The surface this binder covers, on a HEPN domain-containing protein from Katanobacteria, has a nonpolar patch formed by the target's A18, M22, F30 and F33, bordered by T21 and the positively charged R27. Next to it runs the target stretch V90, R91, Y92, P93 and D94, which mixes nonpolar surfaces with charges of both signs.

Target sequence: MQEETKLWLKQAEENFKAAKTMFDGHRYSFTCFMCQQTLEVIFKATIIEFTKSRHPRIHDLGRLYEMTTLPSERIDRQFLEKTTQHFFLVRYPDMVRAKYDRELAEKTFLKTKEILKWIEKEIIERSSK

The starting design is a helical minibinder of 80 residues: SPNYTIEELIERIQRVERRVKRRPTDAAVDELEELVEQLAGKLAELVRKGTISKVTKIEARVVLGWGRDAIAQYRARKAQ

Predicted complex (target, then binder):
Amino acid sequence: MQEETKLWLKQAEENFKAAKTMFDGHRYSFTCFMCQQTLEVIFKATIIEFTKSRHPRIHDLGRLYEMTTLPSERIDRQFLEKTTQHFFLVRYPDMVRAKYDRELAEKTFLKTKEILKWIEKEIIERSSK
Amino acid sequence: SPNYTIEELIERIQRVERRVKRRPTDAAVDELEELVEQLAGKLAELVRKGTISKVTKIEARVVLGWGRDAIAQYRARKAQ
């Protein structure tokens, strides 16, 4: 496993812990924002480790996922599209279309947790080969 | 510059950054940079004192990132 990949994995875990802290603190919009940041970072780590390419400077989770070479059907693309929007809508609330309530934040957090754990396992297994 | 609380800095950066997004000007970006510097200094002070909640610390770091990104994007675009 590359040293740069280890740094990105650590950052993804810190972003995920921040999402948990924001959820427990009832900051549901920031919870969703930190979920987007978690997935962005773990996908960038995967791109670096699996393709030996520099990570792109984009926030589009669907595009990042395609670049990872991970199985393309494992993650729901609608979830990635919606979660990408949290990067923009939390930052620019004049464009807000959805309410950020507990139910949305919890669903987003739990799915983010599932994806993070799956990808971390994939990176570790592939880097050991 | 007024002596803002950390909560006031967090809120003001978000307002100014949104204004920069809608109408980027040197004056607006300079204002944003001053606020970003103030928030960074205030955050560091409160972290050293141990007088900041985890929630507020995370909010401050997120908003700092937004402000810094907006400043960098404007300056990169203007340098072209």
């Amino acid at each position: 496993m590359q040293e740069e990949t280890k740094l990105w994995l650590k950052q993804a875990e810190e972003n995920f812990k921040a999402a948990k802290t924001m959820f427990d603190g009832h900051r549901y919009s920031f919870t969703c924002f930190m979920c987007q940041q978690t997935l962005e970072v773990i996908f960038k780590a995967t791109i670096i480790e699996f393709t030996k390419s520099r990570h792109p400077r984009i926030h589009d989770l669907g595009r990042l996922y395609e670049m990872t070479t991970l199985p393309s059907e494992r993650i729901d693309r609608q979830f990635l599209e919606k979660t990408t929007q949290h990067f923009f809508l939390v930052r620019y609330p004049d464009m807000v279309r959805a309410k950020y309530d507990r139910e949305l934040a919890e669903k987003t957090f739990l799915k983010t947790k599932e994806i993070l754990k799956w990808i971390e396992k994939e990176i570790i297994e592939r880097s050991s080969k | 510059s007024p002596n803002y609380t950390i909560e006031e800095l967090i809120e003001r950066i978000q307002r100014v950054e949104r204004r920069v997004k809608r109408r980027p000007t040197d004056a607006a970006v300079d204002e944003l940079e001053e606020l970003v510097e103030q928030l960074a200094g205030k955050l560091a002070e409160l972290v050293r004192k141990g007088t900041i909640s985890k929630v507020t610390k995370i909010e401050a770091r997120v908003v700092l990132g937004w402000g810094r990104d907006a400043i960098a994007q404007y300056r990169a675009r203007k340098a072209q």

Binder helix 3 lays V55, I58, V62 and W66 across the patch, while its E59 forms a salt bridge with target R27. Binder helix 1 meets the neighbouring stretch through E17, R18, K21 and R22. Each trial mutates the current lead, the best design so far, and is compared with it. All structures and binding effects here are computed, not measured.

What does V62E do in helix 3 of the starting design? Computed binding goes down sharply. The valine rests against target F30 and F33, and with glutamate there the binder cannot be placed reliably. A likely reason is that a charged group buried against aromatic rings gives up its water and finds no partner in return.

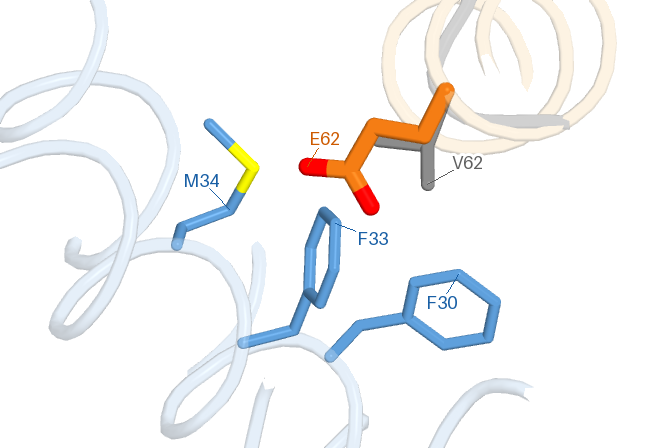
V62E is laid onto the earlier design's pose, with the old side chain gray, the new one orange and target F30, F33 and M34 blue. The close-ups each come from a single predicted structure, whose polar contacts are dashed; the discussion ignores those that don't recur across predictions.

How does the helix 3 pair V55H+E59I fare? It is expected to hurt badly. Binder V55 touches target M22 and R27, whereas histidine lies against T21, M22 and G25 and hydrogen-bonds to the T21 backbone. Isoleucine at 59 preserves the packing on target M22 and F30 but cannot form the R27 salt bridge. Binder R18 also trades its contacts with target R91 and P93 for a salt bridge to D94. Both mutated positions let go of R27, which may be the main cost.

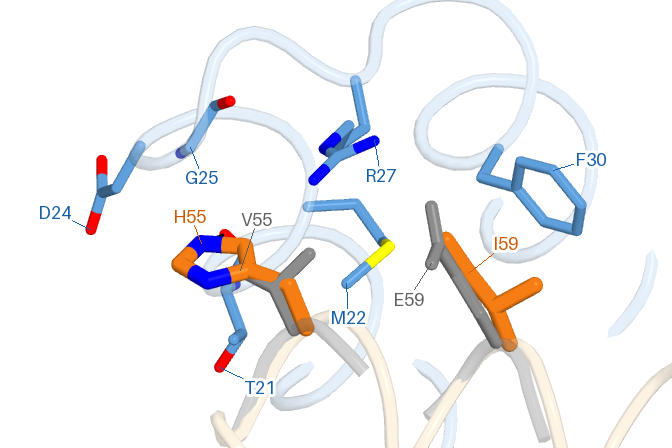
V55H+E59I is shown with target T21, M22, G25, R27 and F30.

What happens with E17A+E59D, one mutation in each contacting helix? Computed binding falls steeply. The original glutamates pair with target arginines, E17 with R91 and E59 with R27. Alanine has no charge, and the shorter aspartate may not reach its partner, but the variant has no dependable pose in which to check either idea.

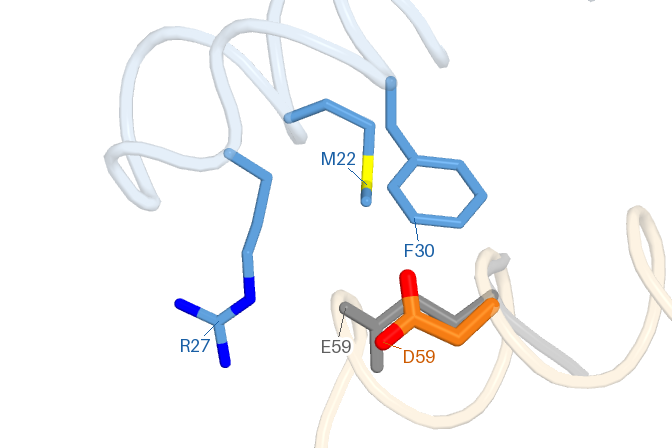
E59D is overlaid on the earlier design's pose beside target M22, R27 and F30.

And if the pair is E59D+A70G? This too is expected to hurt greatly, and the binder's placement is uncertain. Binder A70 only grazes target R91, but glycine tends to loosen a helix. E59D now appears in two large losses, hinting that glutamate's length matters, although neither trial tests it alone.

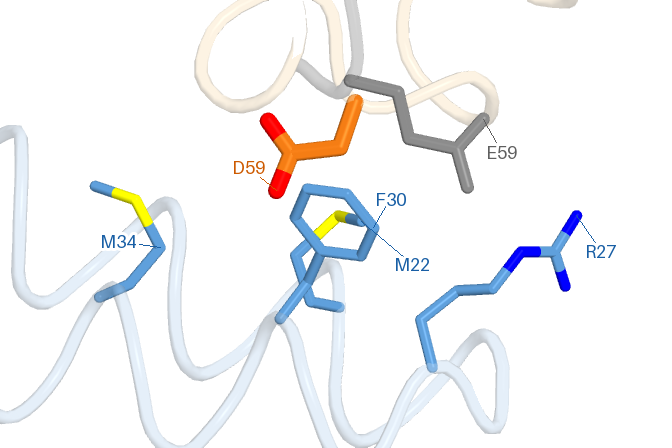
E59D is set onto the earlier design's pose near target M22, R27, F30 and M34.

What comes of R18S, a smaller side chain in helix 1? Computed binding is about level, so the starting design remains the current lead. The arginine hydrogen-bonds to the backbone of target R91 and leans on Y92 and P93, while serine touches D94. New contacts elsewhere may compensate: binder Q14 hydrogen-bonds to the backbone of target V90, and binder K21 and K54 reach target M95 and T21, respectively.

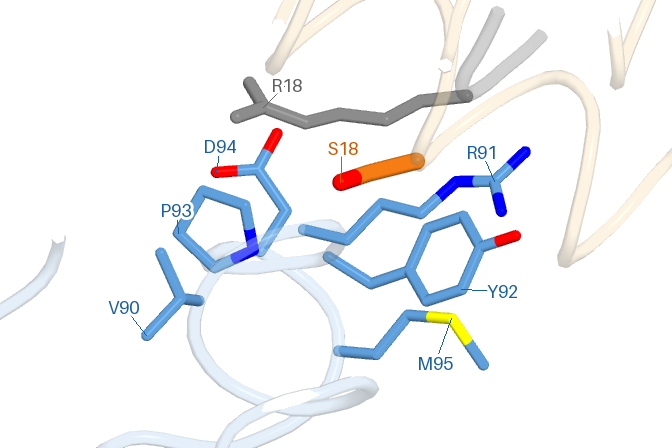
R18S appears alongside the target stretch from V90 to M95.

How does helix 3 respond to W66Q+A70E? Computed binding drops a long way. Binder W66 spans target F30, F33, V90 and R91, a surface that the smaller, polar glutamine is unlikely to cover. No trustworthy pose emerges, and the glutamate replacing A70, at the edge of target R91, may share the blame.

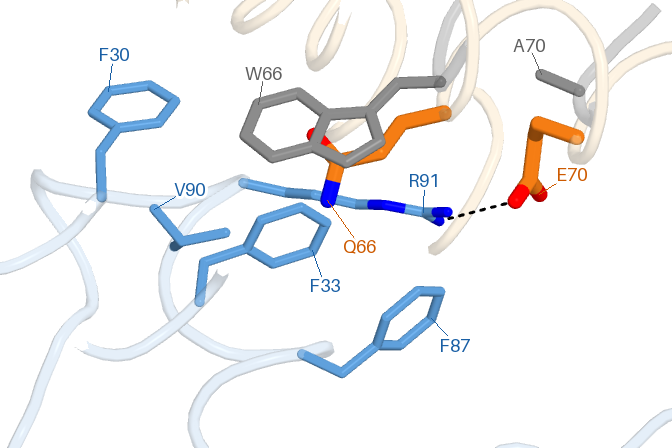
W66Q+A70E is shown with target F30, F33, F87, V90 and R91.

What is the effect of E17Q, which turns an acid into an amide? It is expected to hurt severely. Glutamine still lies against target Y92, but the hydrogen bond to that residue and the salt bridge to target R91 are gone. The binder shifts, and its R18 loses the hydrogen bond to the R91 backbone. These polar links plausibly hold helix 1 in place in this design.

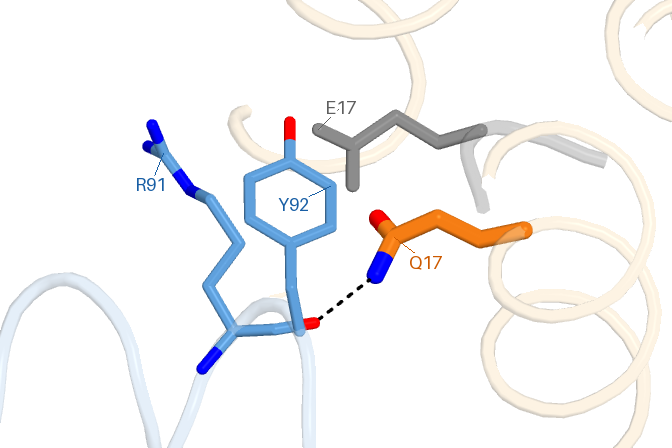
E17Q is shown next to target R91 and Y92.

What about V55A+A70Y, at opposite ends of helix 3's contact face? Computed binding goes far down, with no reliable model of the complex. Alanine would offer less surface where valine meets target M22 and R27, and tyrosine adds bulk near target R91. Lost packing, crowding or both could be responsible.

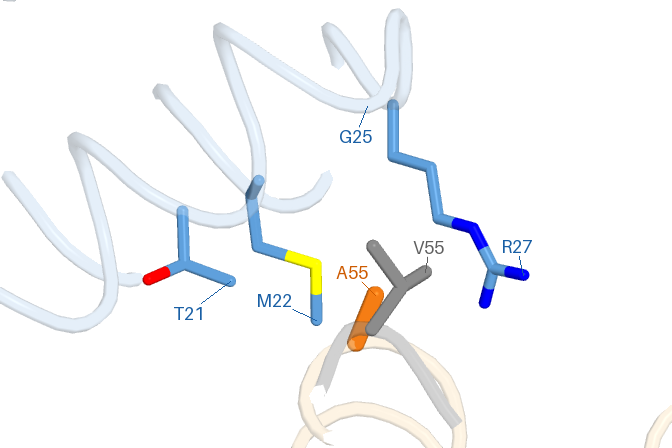
V55A is shown among target T21, M22, G25 and R27.

What does V62I, one carbon larger, do? Computed binding goes up, and this variant becomes the current lead. Isoleucine keeps valine's contacts with target F30 and F33 and also reaches M34. Set beside V62E, this suggests a site that favors a nonpolar side chain and has room for a little more than valine.

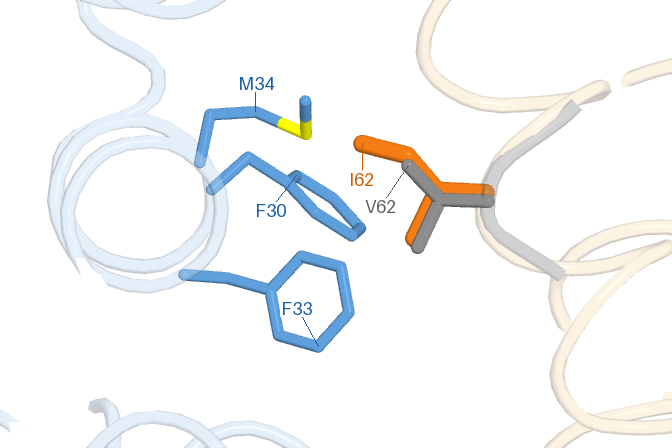
V62I is shown against target F30, F33 and M34.

How does E17L+T56I fare on top of V62I? The pair is expected to help, and both mutations are carried forward. Position 17 exchanges its salt bridge to target R91 for packing against Y92. Binder T56 has no steady partner, and isoleucine there only brushes target R27. Binder Q14, R18 and V55 gain packing on target P93, D94 and G25, respectively. Leucine may repay the lost charge with nonpolar contact in a way glutamine cannot, though this trial does not separate the two mutations.

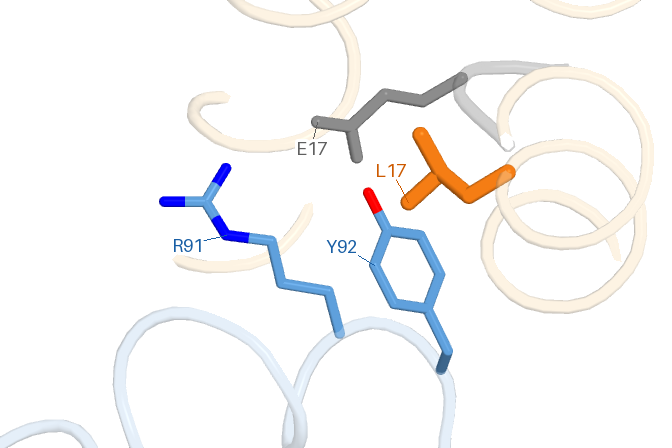
E17L appears beside target R91 and Y92.

What follows from Q14P+K54L? Computed binding declines sharply. In the current lead, Q14 rests on target P93 and K54 on target T21, but the variant's contacts cannot be assigned with confidence. Proline lacks the backbone hydrogen that a helix uses for bonding, so it may distort helix 1. The leucine's share is unknown.

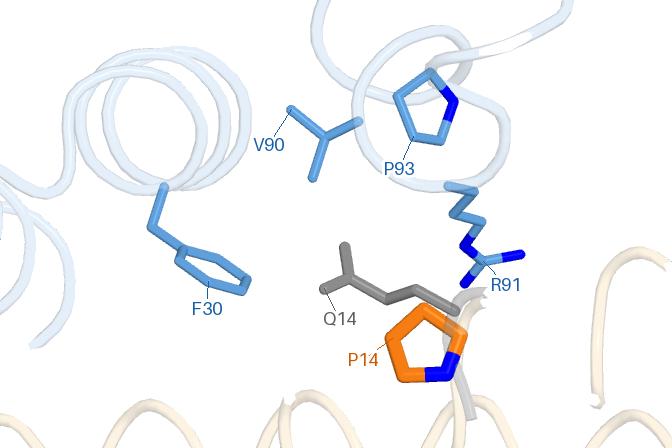
Q14P is shown with target F30, V90, R91 and P93.

What does Q14A do by itself? It is expected to hurt a great deal. Alanine loses glutamine's contact with target P93, while binder L17 comes away from target Y92 and binder V55 from target G25. Since alanine suits helices well, the loss probably reflects the missing reach of the side chain.

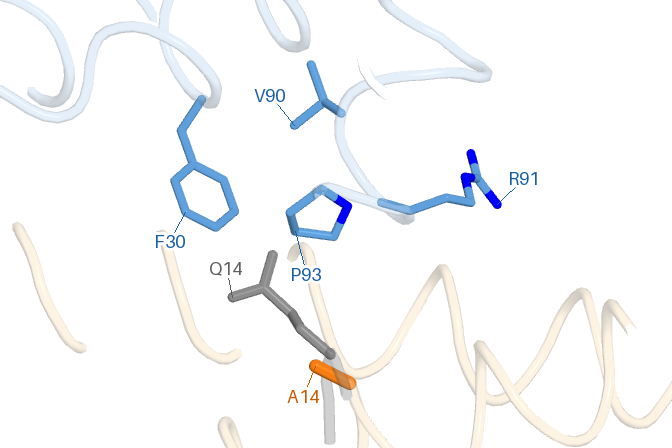
Q14A is shown with target F30, V90, R91 and P93.

How does R18K, one positive residue for another, compare? Computed binding hardly moves, and the current lead stays. Lysine keeps arginine's packing and salt bridge with target D94 and adds contact with M95, while binder L17 leaves target Y92. Either side chain appears able to serve here.

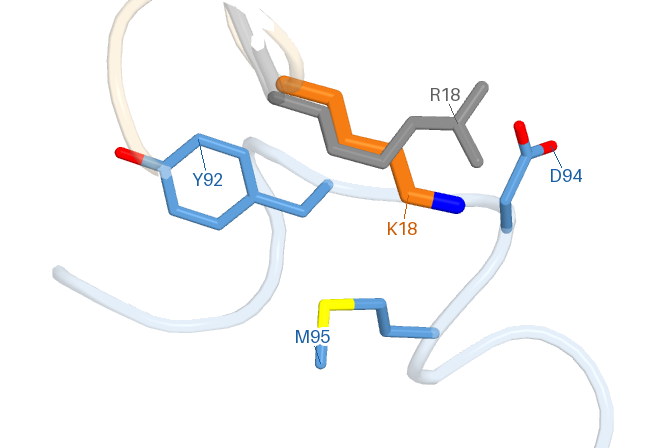
R18K is drawn near target Y92, D94 and M95.

What results from Q14D+V63A? Computed binding goes down heavily. Aspartate still touches target P93 and even forms a salt bridge with R97, but alanine loses the contact that V63 makes with target F30. Binder E59 gains packing on target M22, while the binder's R18 salt bridge to target D94 disappears, as do its K54 and V55 contacts with target T21 and G25. The new salt bridge apparently cannot offset these scattered losses.

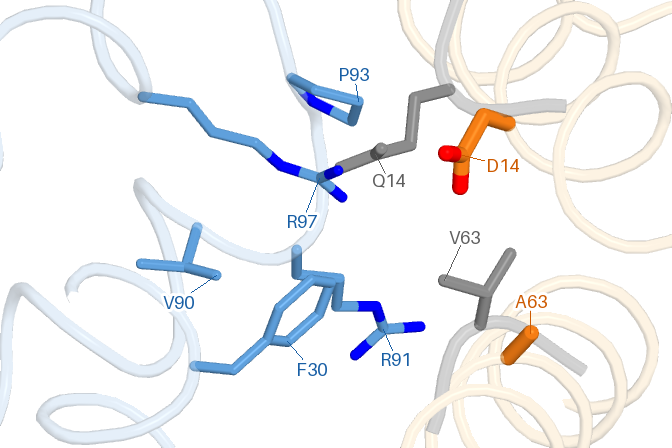
Q14D+V63A is shown with target F30, V90, R91, P93 and R97.

What happens with K54E+I56T, which reverses a charge and restores a threonine? The pair is expected to make little difference and is not kept. Glutamate lies on target T21 as lysine does, and position 56 still just skims target R27, although binder L17 loses touch with target Y92. Unless their effects cancel, neither position seems sensitive to these swaps.

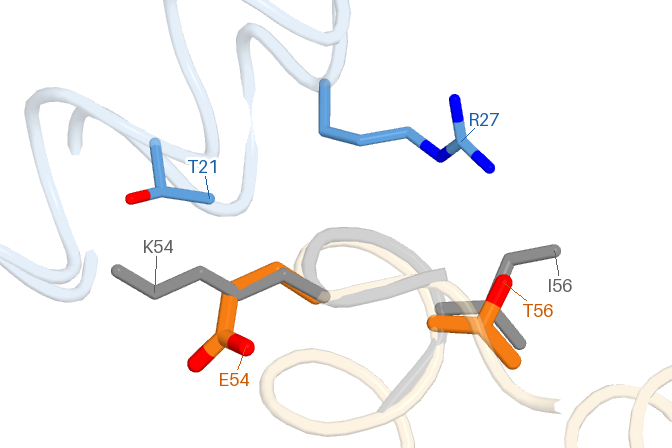
K54E+I56T is shown beside target T21 and R27.

How does W66E fare in helix 3? Computed binding plunges, and no convincing pose is found. The tryptophan covers target F30, F33, V90 and R91. Glutamate could in principle pair with R91, but it removes the broad ring and brings a charge to the phenylalanines. This single mutation supports what W66Q+A70E only suggests: the interface depends on the packing at 66.

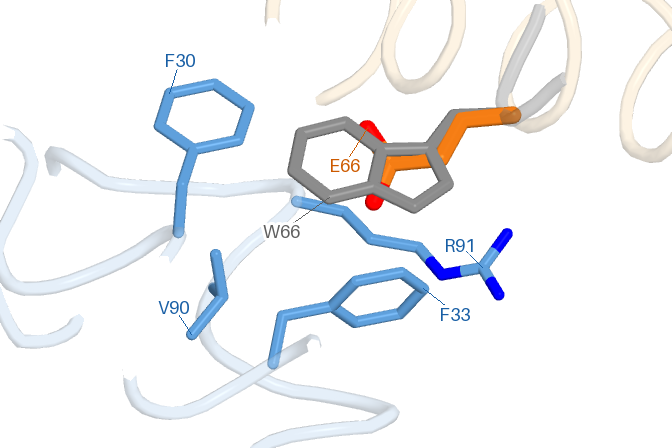
W66E is laid onto the earlier design's pose with target F30, F33, V90 and R91.

What is the effect of R18G+I62Q? Together they are expected to hurt considerably. Glycine gives up the salt bridge with target D94, only grazes Y92 and may weaken helix 1. Glutamine stays on target F30 and F33 but misses M34. Binder V55 and V63 lose target G25 and F30, though binder E59 gains packing on target R27. Given that serine is tolerated at 18 and glutamate is costly at 62, the polar residue at 62 is the likelier cause.

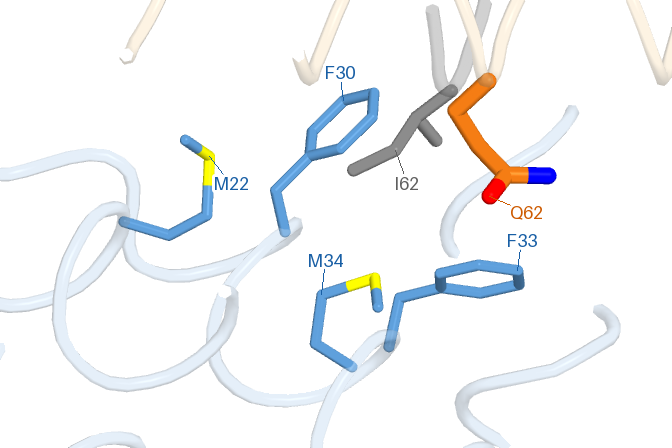
I62Q is shown among target M22, F30, F33 and M34.

What does R18S+K21L do in helix 1? Computed binding rises, making this variant the current lead. Serine gives up the salt bridge to target D94 and sits only lightly against R91, Y92 and P93. Leucine at 21 contacts both target R91 and Y92, where lysine meets only Y92. Binder R22 also settles against Y92, while binder Q14 and L17 lose their packing on target P93 and Y92. Because R18S alone is neutral in the starting design, K21L may supply the gain, but it is never tested separately.

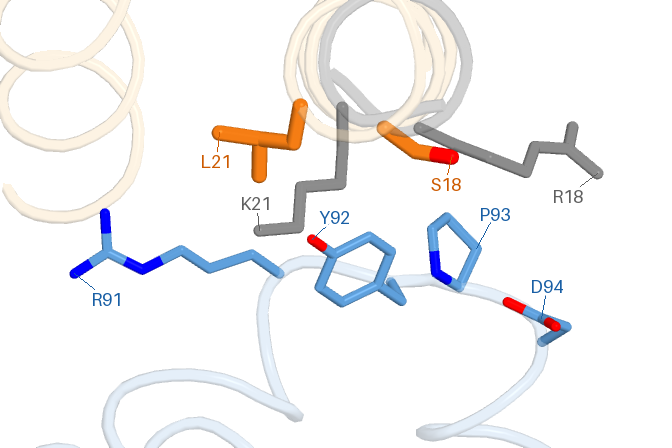
R18S+K21L is shown with target R91, Y92, P93 and D94.

This last variant is the best overall. It carries E17L+R18S+K21L+T56I+V62I, and its computed binding is far above that of the starting design, with a confidently predicted interface.

Final sequence: SPNYTIEELIERIQRVLSRVLRRPTDAAVDELEELVEQLAGKLAELVRKGTISKVIKIEARIVLGWGRDAIAQYRARKAQ

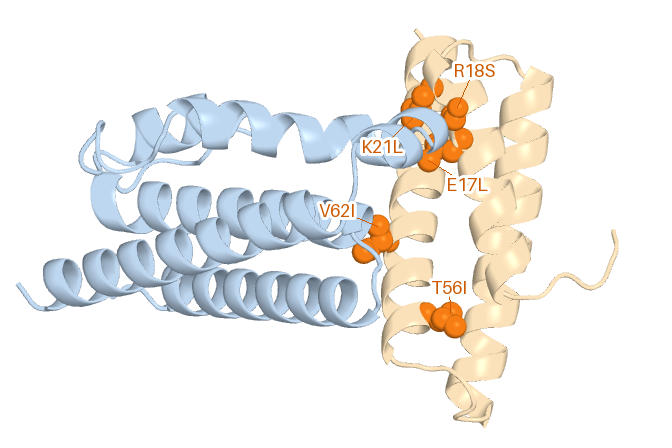
The whole final complex is shown with the target pale blue, the binder pale orange and the side chains that differ from the start as orange spheres.

For this target, the predictions favor a nonpolar face on binder helix 3. Tryptophan at 66 covers target F30, F33, V90 and R91, and isoleucine at 62 extends from the two phenylalanines to M34. Binder V55 and I58 sit around target M22, and V63 adds to the packing on target F30. Glutamate at 59 supplies the salt bridge to target R27, and every variant that replaces it does much worse, though always with a second mutation.

On helix 1, the favored arrangement sets leucine at 21 against target R91 and Y92, with arginine at 22 touching Y92 and pairing with target D94. Leucine at 17 belongs to an improving pair, although it has no steady contact in the final complex. Glutamine is the safest residue tried at 14, even though its contact also fades by the end. Binder position 18 accepts arginine, lysine or serine, and 54 and 56 appear to allow some variation.

The predictions argue against charged or polar side chains at binder positions 62 and 66. Less directly, they also argue against trimming the valines at 55 and 63, shortening E59, or placing proline or glycine in the contacting helices.